# Designing an Antibody Against a DUF5666 Domain-Containing Protein

The target is a DUF5666 domain-containing protein from Inquilinus, possibly a single domain of it: MAQAPVVVAQAPATTVYVPARPMLTEKSGLIDFVLTDGSGRPEGAILRDKTLIRFSPSLAAAMDPDRSRLAPGRPLVVRGTVTGGRKSPALEAVEMGTDIYSMVTLGY

The starting antibody, heavy and light variable chains: VH: QVQLVQSGAEVKKPGESLKISCKGSGYDFTRDPIGWVRQKPGKGLEWVGIIYPVDSDTRYSPSFQGLVTFSADKSSSTAYLQWSSLQASDTAIYYCARTMAFDGHLVMYVWGQGTTVTVSS VL: QSVLTQPPSASGTPGQRVTISCSGGSSNIGSNNVNWYQQLPATAPKLLIYNNAFRPSGVSDRFSGSKSGTSASLAISGLQSVDEADYFCAASGDNGEEVLFGGGTKLTVL

In silico complex, binder last:
Amino acid sequence: MAQAPVVVAQAPATTVYVPARPMLTEKSGLIDFVLTDGSGRPEGAILRDKTLIRFSPSLAAAMDPDRSRLAPGRPLVVRGTVTGGRKSPALEAVEMGTDIYSMVTLGY
Amino acid sequence: QVQLVQSGAEVKKPGESLKISCKGSGYDFTRDPIGWVRQKPGKGLEWVGIIYPVDSDTRYSPSFQGLVTFSADKSSSTAYLQWSSLQASDTAIYYCARTMAFDGHLVMYVWGQGTTVTVSS
Amino acid sequence: QSVLTQPPSASGTPGQRVTISCSGGSSNIGSNNVNWYQQLPATAPKLLIYNNAFRPSGVSDRFSGSKSGTSASLAISGLQSVDEADYFCAASGDNGEEVLFGGGTKLTVL
């Protein structure tokens, strides 16, 4: 199957492509297990419903500076973008916390 | 700390127009959609609809379609609910709320204090 | 004519456990999460429970939520006079950007 890039037709001078609203998704659940990088820093979590949450180590450190909140059985609330290409979509976190009122972000 | 402050109480007559406001502070106003909820005297909560301040996209409950208009002003961090012609049955408290959508399921997690609208002849 | 059905009232004495039910159908509670809102007298509603069972910070662990099939339940243990309020369940409907509310339950602490 040919894979074509997104083709912006040569628009008439008065036509402007307006981007769709950003697709931010919110998810909450109990952590099943935490994913770490090669140096042991948290970089993701699997929730008990099998949702994969990815986040930067910097965001994890901002959310959980004392290393007590990212752990199995603990709640996680996330706002992020759905990563494409999977039957069970993963979220790339922009914002996360232990509950809906205590979410942190490093920016968009 | 109050994140949504709504405009003061209104007393109107049938047929008059009205625009009430919901001002956000202490957060990026364009981050969350603003939901609107009506509560008639002595009654429960009713969904009016939602506005996305980032692009002013709106969705109205079928019961309110064509009866009210939402708008938002990003520069003043304010959402608005407007009637072109009030009816006595519009007498109610109107709440705005910051909303999250967990897998499309709306949660209103920060509420304004409400604006009481009284419409009597 | 709420799509979600709650008992109009409930009561208990201090220290008791009270349960408030919320019944719906397959297209709302059966497919979607349930939230609970508390409305103290003459105040705005407040989020009490979200996504069936999650308590936001600031909500006492005396409150718990659950969902089974097309029904949800809010339980209040160790009942206190400050719990006297209206309680509303809510769930999204078919179109996802619509909120369906229960009719509300007025809880009286005797």

Every structure, gain, loss and neutral result below is a computational estimate, not a laboratory measurement.

## Heavy-chain M100K/F102I

What M100K/F102I, two replacements in CDR-H3, does to binding is, by prediction, strengthen it. The candidate becomes the parent. (Residues are numbered sequentially along each chain.) In the starting antibody, M100 lies against the target's E26, I100 and M103, while F102 spreads over E26, K27, S28, V77 and I100. K100 keeps all three of M100's neighbors and adds a salt bridge with E26. I102 is smaller and keeps only S28 and I100. A likely reason for the gain is the new pairing of opposite charges at E26, though the two replacements are not tested apart.

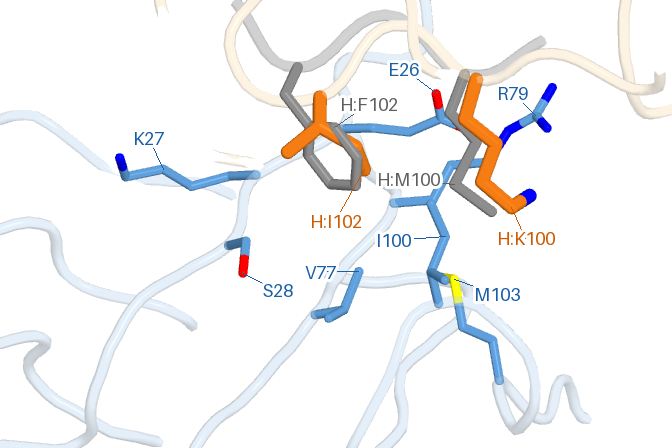
Heavy-chain M100K and F102I near target residues E26, K27, S28, V77, R79, I100 and M103, with the old side chains gray, the new ones orange and the target's residues blue. Here and below, any dashes link polar atoms that lie close in one sampled model; a bond that most other predictions lack is treated as absent in the text.

## Heavy-chain R31T/D32N with light-chain F54L

The R31T/D32N/F54L candidate, with two changes in CDR-H1 and one in CDR-L2, is set against the parent, and its predicted binding is inferior. The parent stays. Before the change, heavy-chain R31 forms a salt bridge with the target's E95 and a backbone hydrogen bond to R79, and D32 forms a salt bridge with R79. T31 only grazes R79, and N32 holds no lasting contact. Light-chain L54 still touches L30, but trades G29 for S28. The loss of two charge pairs probably matters most, although F54L could contribute.

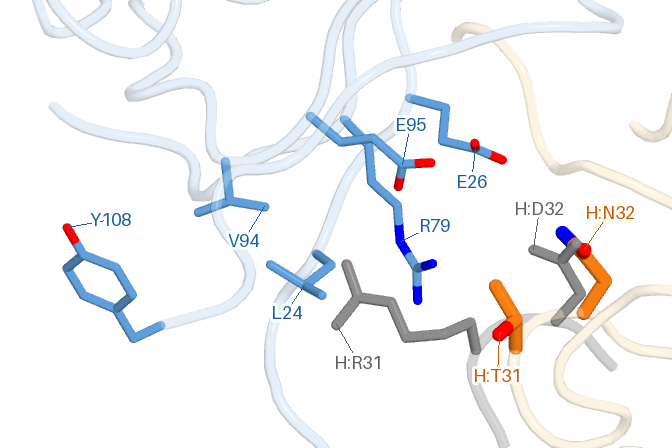
Heavy-chain R31T and D32N near target residues L24, E26, R79, V94, E95 and Y108.

## Light-chain F54M

Status of F54M, a single replacement in CDR-L2: predicted affinity improved over the parent. M54 is carried forward. F54 rests on the target's G29 and L30; M54 keeps both and also reaches P75. Nearby, the side chain of light-chain N51 gains a hydrogen bond to the backbone of S28. There are costs elsewhere, including a lost salt bridge between light-chain E97 and the target's R21. One plausible reading is that methionine's flexible, nonpolar side chain fits this small hydrophobic patch better than a rigid ring does.

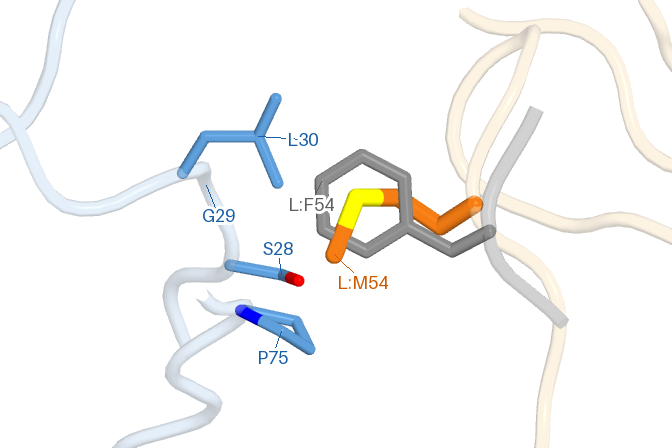
Light-chain F54M near target residues S28, G29, L30 and P75.

## Heavy-chain A101R/Y109M with light-chain P56L

What A101R/Y109M/P56L does to binding, with two changes in CDR-H3 and one in CDR-L2, is weaken it greatly, according to the prediction. The parent is unchanged. Yet the edited positions hold on to their contacts. R101 keeps the backbone hydrogen bond to the target's E26, M109 keeps I100 and Y101 along with its backbone hydrogen bond to Y101, and light-chain L56 touches Y101 and adds I100. The visible losses are at the neighbors: M54 gives up G29 and P75, and N51 loses its bond to the S28 backbone. These seem too modest to explain so large a drop, and no one replacement can be blamed.

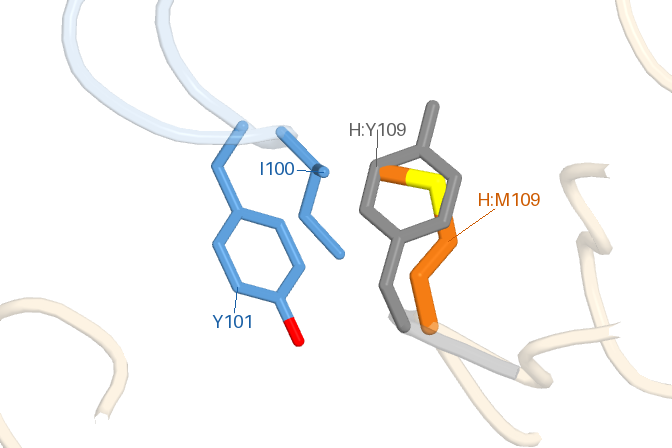
Heavy-chain Y109M near target residues I100 and Y101.

## Heavy-chain R31S with light-chain Y50K/S57G

The R31S/Y50K/S57G candidate, altered in CDR-H1, the light-chain framework and CDR-L2, is set against the parent, and its binding is predicted to be far inferior. The parent stays. In that parent, heavy-chain R31 pairs with the target's E95 and R79, light-chain Y50 lies on I100, and S57 hydrogen-bonds to D99. The model cannot place this candidate on the target with confidence, so its new contacts cannot be read. Removing three anchors at once may be the cause, but their shares are unknown.

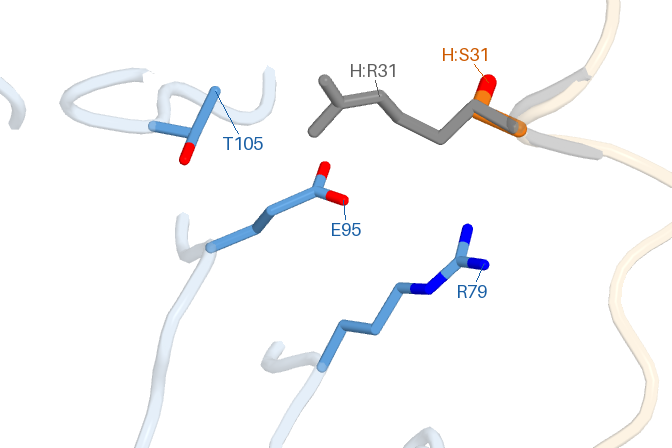
Heavy-chain R31S near target residues R79, E95 and T105, with the variant laid onto the earlier design's pose.

## Light-chain Y50Q

Status of Y50Q, a lone replacement in the light-chain framework: predicted affinity diminished versus the parent. Tyrosine remains. Y50 rests its ring on the target's I100. Q50 leaves I100 and instead hydrogen-bonds to S28, while heavy-chain V107 moves into contact with I100. Because nothing else is changed, the loss belongs to this position. The likely lesson is that a hydrophobic neighbor such as I100 favors an aromatic surface, and one new polar contact does not make up for it.

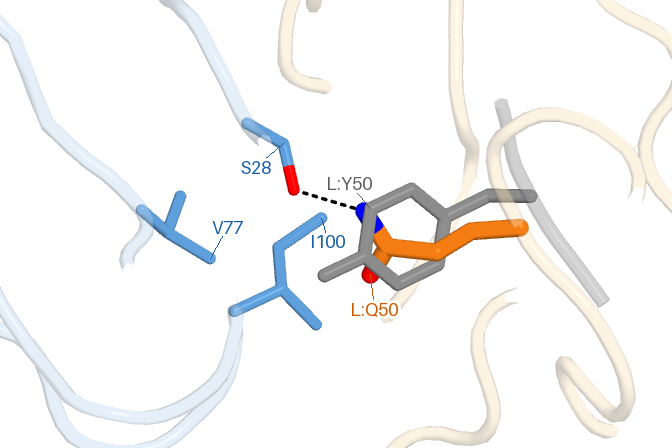
Light-chain Y50Q near target residues S28, V77 and I100.

## Heavy-chain I102K/V107G

What I102K/V107G, a pair in CDR-H3, does to binding is weaken it greatly, in the model's estimate. The parent is kept. I102 sits against the target's S28 and I100, and V107 lightly touches I100. K102 merely brushes L24, and G107 finds nothing lasting. The whole binder also shifts on the target, and K100 loses both its salt bridge with E26 and its contact with I100. A charged side chain is probably a poor substitute for a nonpolar one beside I100, though V107G may share the blame.

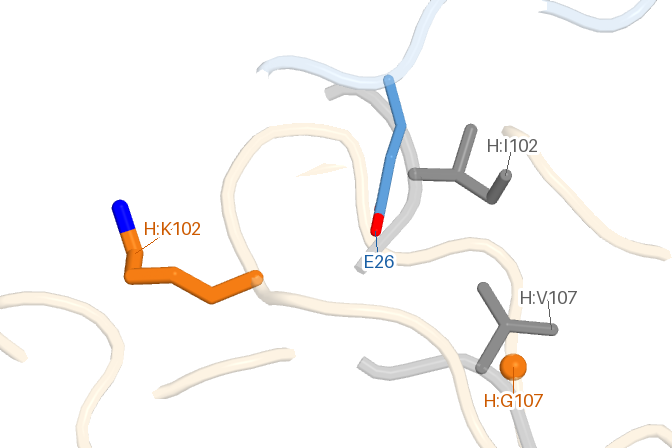
Heavy-chain I102K and V107G near target residue E26, with the old binder laid onto the new pose.

## Light-chain Y50T/S57R

The Y50T/S57R candidate, changed in the light-chain framework and CDR-L2, is set against the parent, and its computed binding is far inferior. The parent stands. T50 holds no lasting contact where Y50 lies on the target's I100. S57 hydrogen-bonds to D99 through both its backbone and its side chain; R57 gives up D99 and hydrogen-bonds to S102 instead. Threonine is probably too small to replace tyrosine's contact with I100. How much of the drop comes from S57R is not separated.

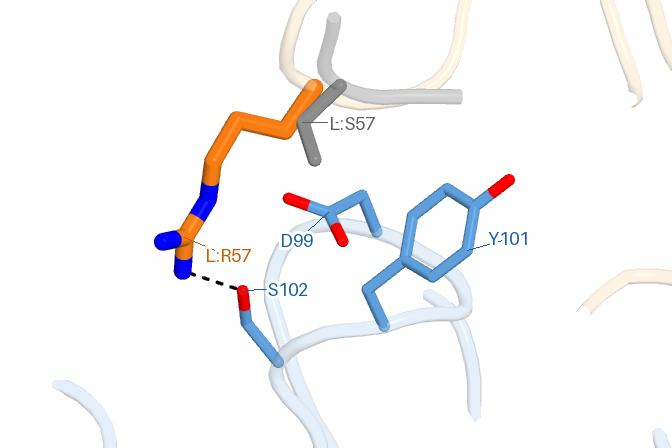
Light-chain S57R near target residues D99, Y101 and S102.

## Heavy-chain Y52D/D55G

Status of Y52D/D55G, two replacements in CDR-H2: affinity predicted to be about the same as the parent's. The changes are not adopted. Y52 lies against the target's R21, and D52 meets the same residue with a salt bridge. D55 touches P19, a contact that G55 loses. The binder also settles into a shifted position. A new charge pair at R21 may offset what is lost elsewhere, which would fit a neutral result.

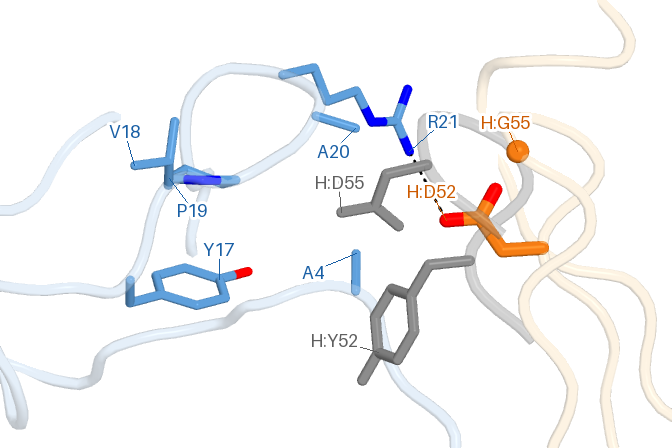
Heavy-chain Y52D and D55G near target residues A4, Y17, V18, P19, A20 and R21.

## Heavy-chain K100M/I102F with light-chain A53D

What K100M/I102F/A53D does to binding is, by prediction, weaken it. The parent is unchanged. The two CDR-H3 replacements restore the starting residues, while A53D in CDR-L2 touches nothing before or after. F102 regains its broad contact with the target's E26, K27, S28, V77 and I100. M100 keeps its neighbors but lacks the salt bridge with E26, and A101 loses its backbone hydrogen bond to E26 as the binder shifts. More hydrophobic contact apparently does not repay the lost bonds at E26.

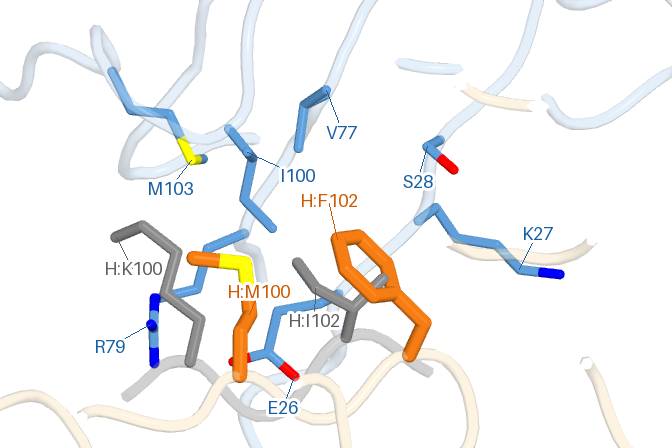
Heavy-chain I102F and K100M near target residues E26, K27, S28, V77, R79, I100 and M103.

## Heavy-chain Y52L/D57Y

The Y52L/D57Y candidate, both changes in CDR-H2, is set against the parent, and its binding is predicted to be inferior. The parent stays. Y52 and D57 both engage the target's R21, the first by contact and the second by a salt bridge. L52 just grazes V6, and Y57 lies on V8, so R21 loses both partners. The binder shifts, and I102 leaves I100. Neither new side chain carries a charge to answer R21, which probably contributes to the loss.

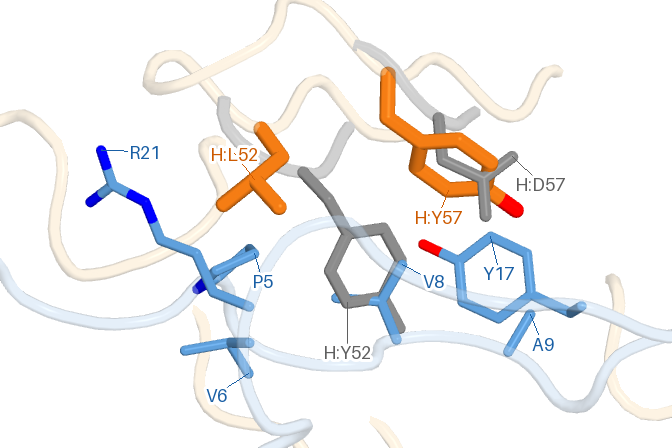
Heavy-chain D57Y and Y52L near target residues P5, V6, V8, A9, Y17 and R21.

## Heavy-chain R31N/D57L

Status of R31N/D57L, one replacement in CDR-H1 and one in CDR-H2: predicted affinity diminished versus the parent. Neither is carried forward. N31 keeps the backbone hydrogen bond to the target's R79, but meets E95 with a hydrogen bond in place of R31's salt bridge. L57 has no lasting contact, so D57's salt bridge with R21 disappears. Both positions exchange a charged side chain for a neutral one, a likely though unseparated cause.

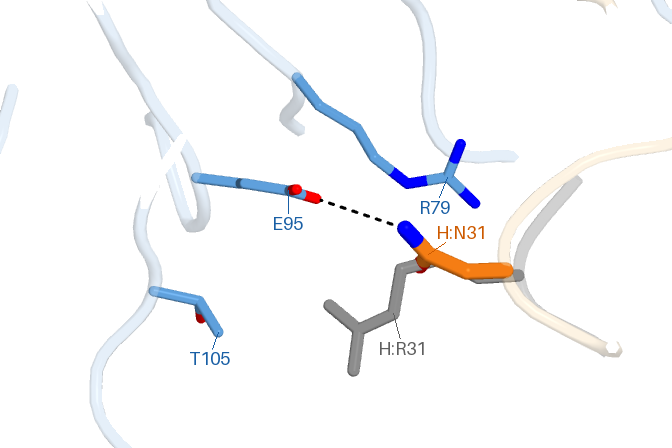
Heavy-chain R31N near target residues R79, E95 and T105.

## Heavy-chain K100M/G104D with light-chain M54L

What K100M/G104D/M54L does to binding, with two changes in CDR-H3 and one in CDR-L2, is weaken it, the model suggests. The parent remains. M100 again keeps the target's E26, I100 and M103 but loses the salt bridge with E26. D104 gives up G104's slight touch on E26. Light-chain L54 holds L30 alone, where M54 also reaches G29 and P75. Losing the charge pair at E26 is a reasonable suspect, but all three positions lose something.

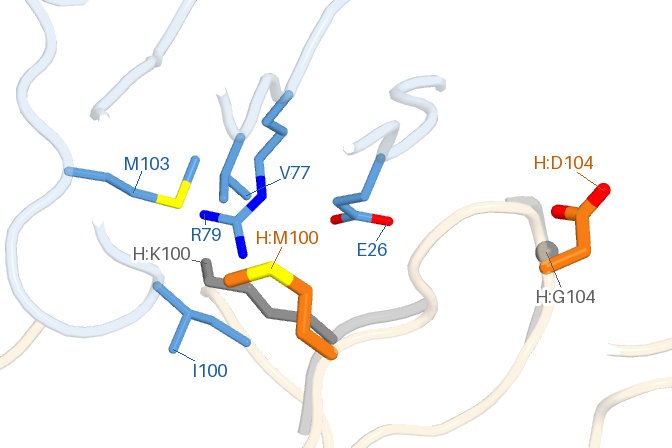
Heavy-chain K100M and G104D near target residues E26, V77, R79, I100 and M103.

## Heavy-chain Y52Q/H105F/Y109F

The Y52Q/H105F/Y109F candidate, with one change in CDR-H2 and two in CDR-H3, is set against the parent, and its predicted binding is superior. All three replacements enter the new parent. Q52 leaves the target's R21, touches P5 and uses its side chain to hydrogen-bond to the backbone of V6. F105 only skims A9. F109 stays against I100 and Y101 but loses the backbone hydrogen bond to Y101. The binder shifts, bringing P33 onto V6 and V54 onto Q3 and P5. These added contacts may explain the gain, which cannot be assigned to any one replacement.

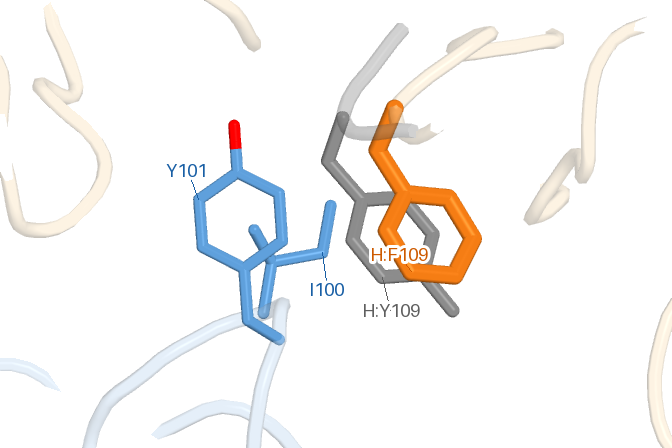
Heavy-chain Y109F near target residues I100 and Y101.

## Heavy-chain F109Y with light-chain G93P/G96D

Status of F109Y/G93P/G96D, one replacement in CDR-H3 and two in CDR-L3: predicted affinity diminished versus the parent. F109 stays. Y109 recovers the backbone hydrogen bond to the target's Y101 and still touches I100 and Y101. P93 makes no lasting contact, as before, and D96 loses a faint touch on Q10. The binder shifts, and Q52's bond to V6, P33's contact with V6 and V54's contact with Q3 all vanish. Those losses fit the result, but which replacement causes the shift is unclear.

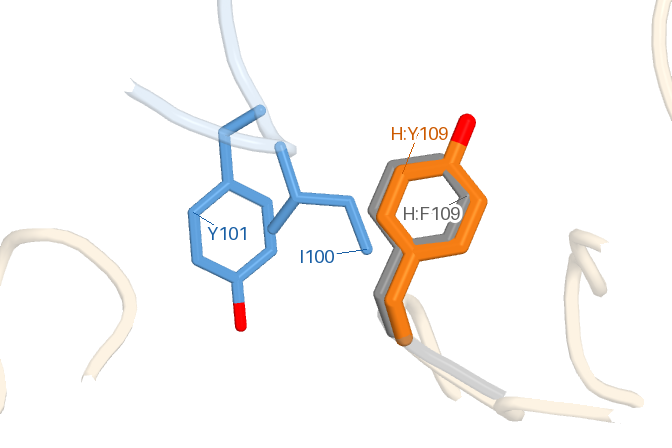
Heavy-chain F109Y near target residues I100 and Y101.

## Heavy-chain D28Q/D55P with light-chain Y50L

What D28Q/D55P/Y50L does to binding, across CDR-H1, CDR-H2 and the light-chain framework, is weaken it greatly, by prediction. The parent stays. In this parent, D55 forms a salt bridge with the target's R21; P55 scarcely reaches it. L50 makes only a faint contact with I100, and Q28 loses a slight touch on Y108. The binder shifts, and the contacts of Q52 and P33 with V6 disappear again. Proline cannot replace aspartate's charge at R21, a probable part of the loss.

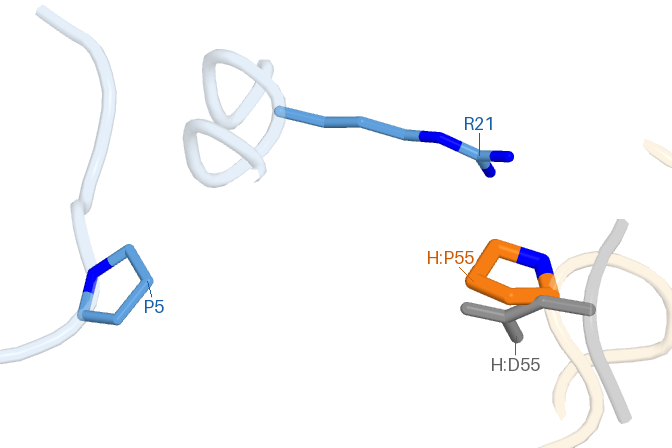
Heavy-chain D55P near target residues P5 and R21.

## Heavy-chain A101K with light-chain S31A

The A101K/S31A candidate, changed in CDR-H3 and CDR-L1, is set against the parent, and its computed binding is inferior. Neither replacement is kept. A101 touches the target's V8 and forms a backbone hydrogen bond to E26. K101 keeps the bond but loses V8. Light-chain position 31 has no lasting contact either way. The binder shifts, and Q52 and P33 let go of V6. Lysine's larger, charged side chain probably suits the spot beside V8 less well than alanine.

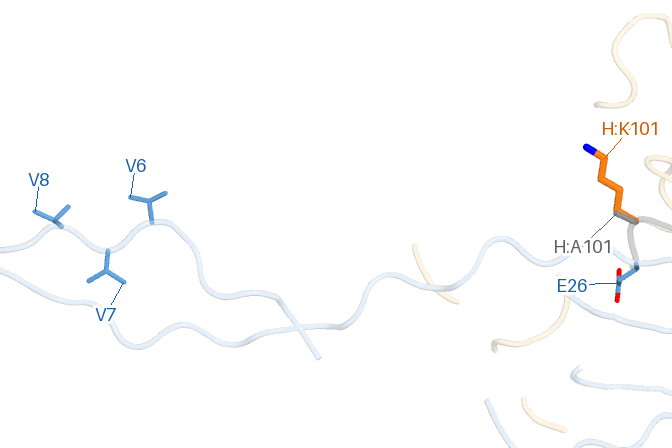
Heavy-chain A101K near target residues V6, V7, V8 and E26.

## The final design

The best design overall is the parent formed by Y52Q/H105F/Y109F. It also carries heavy-chain M100K/F102I and light-chain F54M, and its predicted binding is far stronger than the starting antibody's: VH: QVQLVQSGAEVKKPGESLKISCKGSGYDFTRDPIGWVRQKPGKGLEWVGIIQPVDSDTRYSPSFQGLVTFSADKSSSTAYLQWSSLQASDTAIYYCARTKAIDGFLVMFVWGQGTTVTVSS VL: QSVLTQPPSASGTPGQRVTISCSGGSSNIGSNNVNWYQQLPATAPKLLIYNNAMRPSGVSDRFSGSKSGTSASLAISGLQSVDEADYFCAASGDNGEEVLFGGGTKLTVL

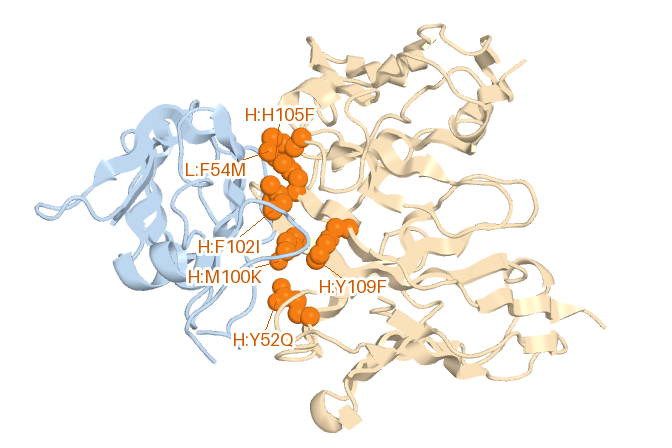
The whole final complex, with the target pale blue, the binder pale orange and the side chains that differ from the start shown as orange spheres.

## What this target wants from a binder

The predictions favor charge where the target is charged. Heavy-chain R31 faces E95, D32 faces R79, and K100 faces E26. Neutral replacements at these positions always accompany a loss, though never in isolation. R21 favors an acidic partner in CDR-H2: D57 in the earlier parents, D55 in the final design. Y52D/D55G, which is neutral, suggests that the acid's exact position has some leeway.

Around I100, the predictions favor nonpolar and aromatic surface. Light-chain Y50 is the clearest case: Q alone weakens binding, and K, T and L all appear in much weaker candidates. At heavy-chain 102, isoleucine serves better than lysine, and a return to phenylalanine brings no gain, always with other changes present. At heavy-chain 109, phenylalanine belongs to the best design, but its own effect is unproven.

Light-chain position 54 favors methionine over phenylalanine, the one improvement tested alone; leucine appears only in weaker candidates. Light-chain S57, small and polar, suits D99, and both candidates that replace it fall sharply. Heavy-chain A101 is best left small, since arginine and lysine there both accompany losses. Q52 reaches the V6 backbone in the best design, and several later candidates lose that bond as they weaken.

What to avoid, then, is giving up a charge pair for extra hydrophobic contact, placing polar or charged side chains against I100, and crowding the spot beside V8.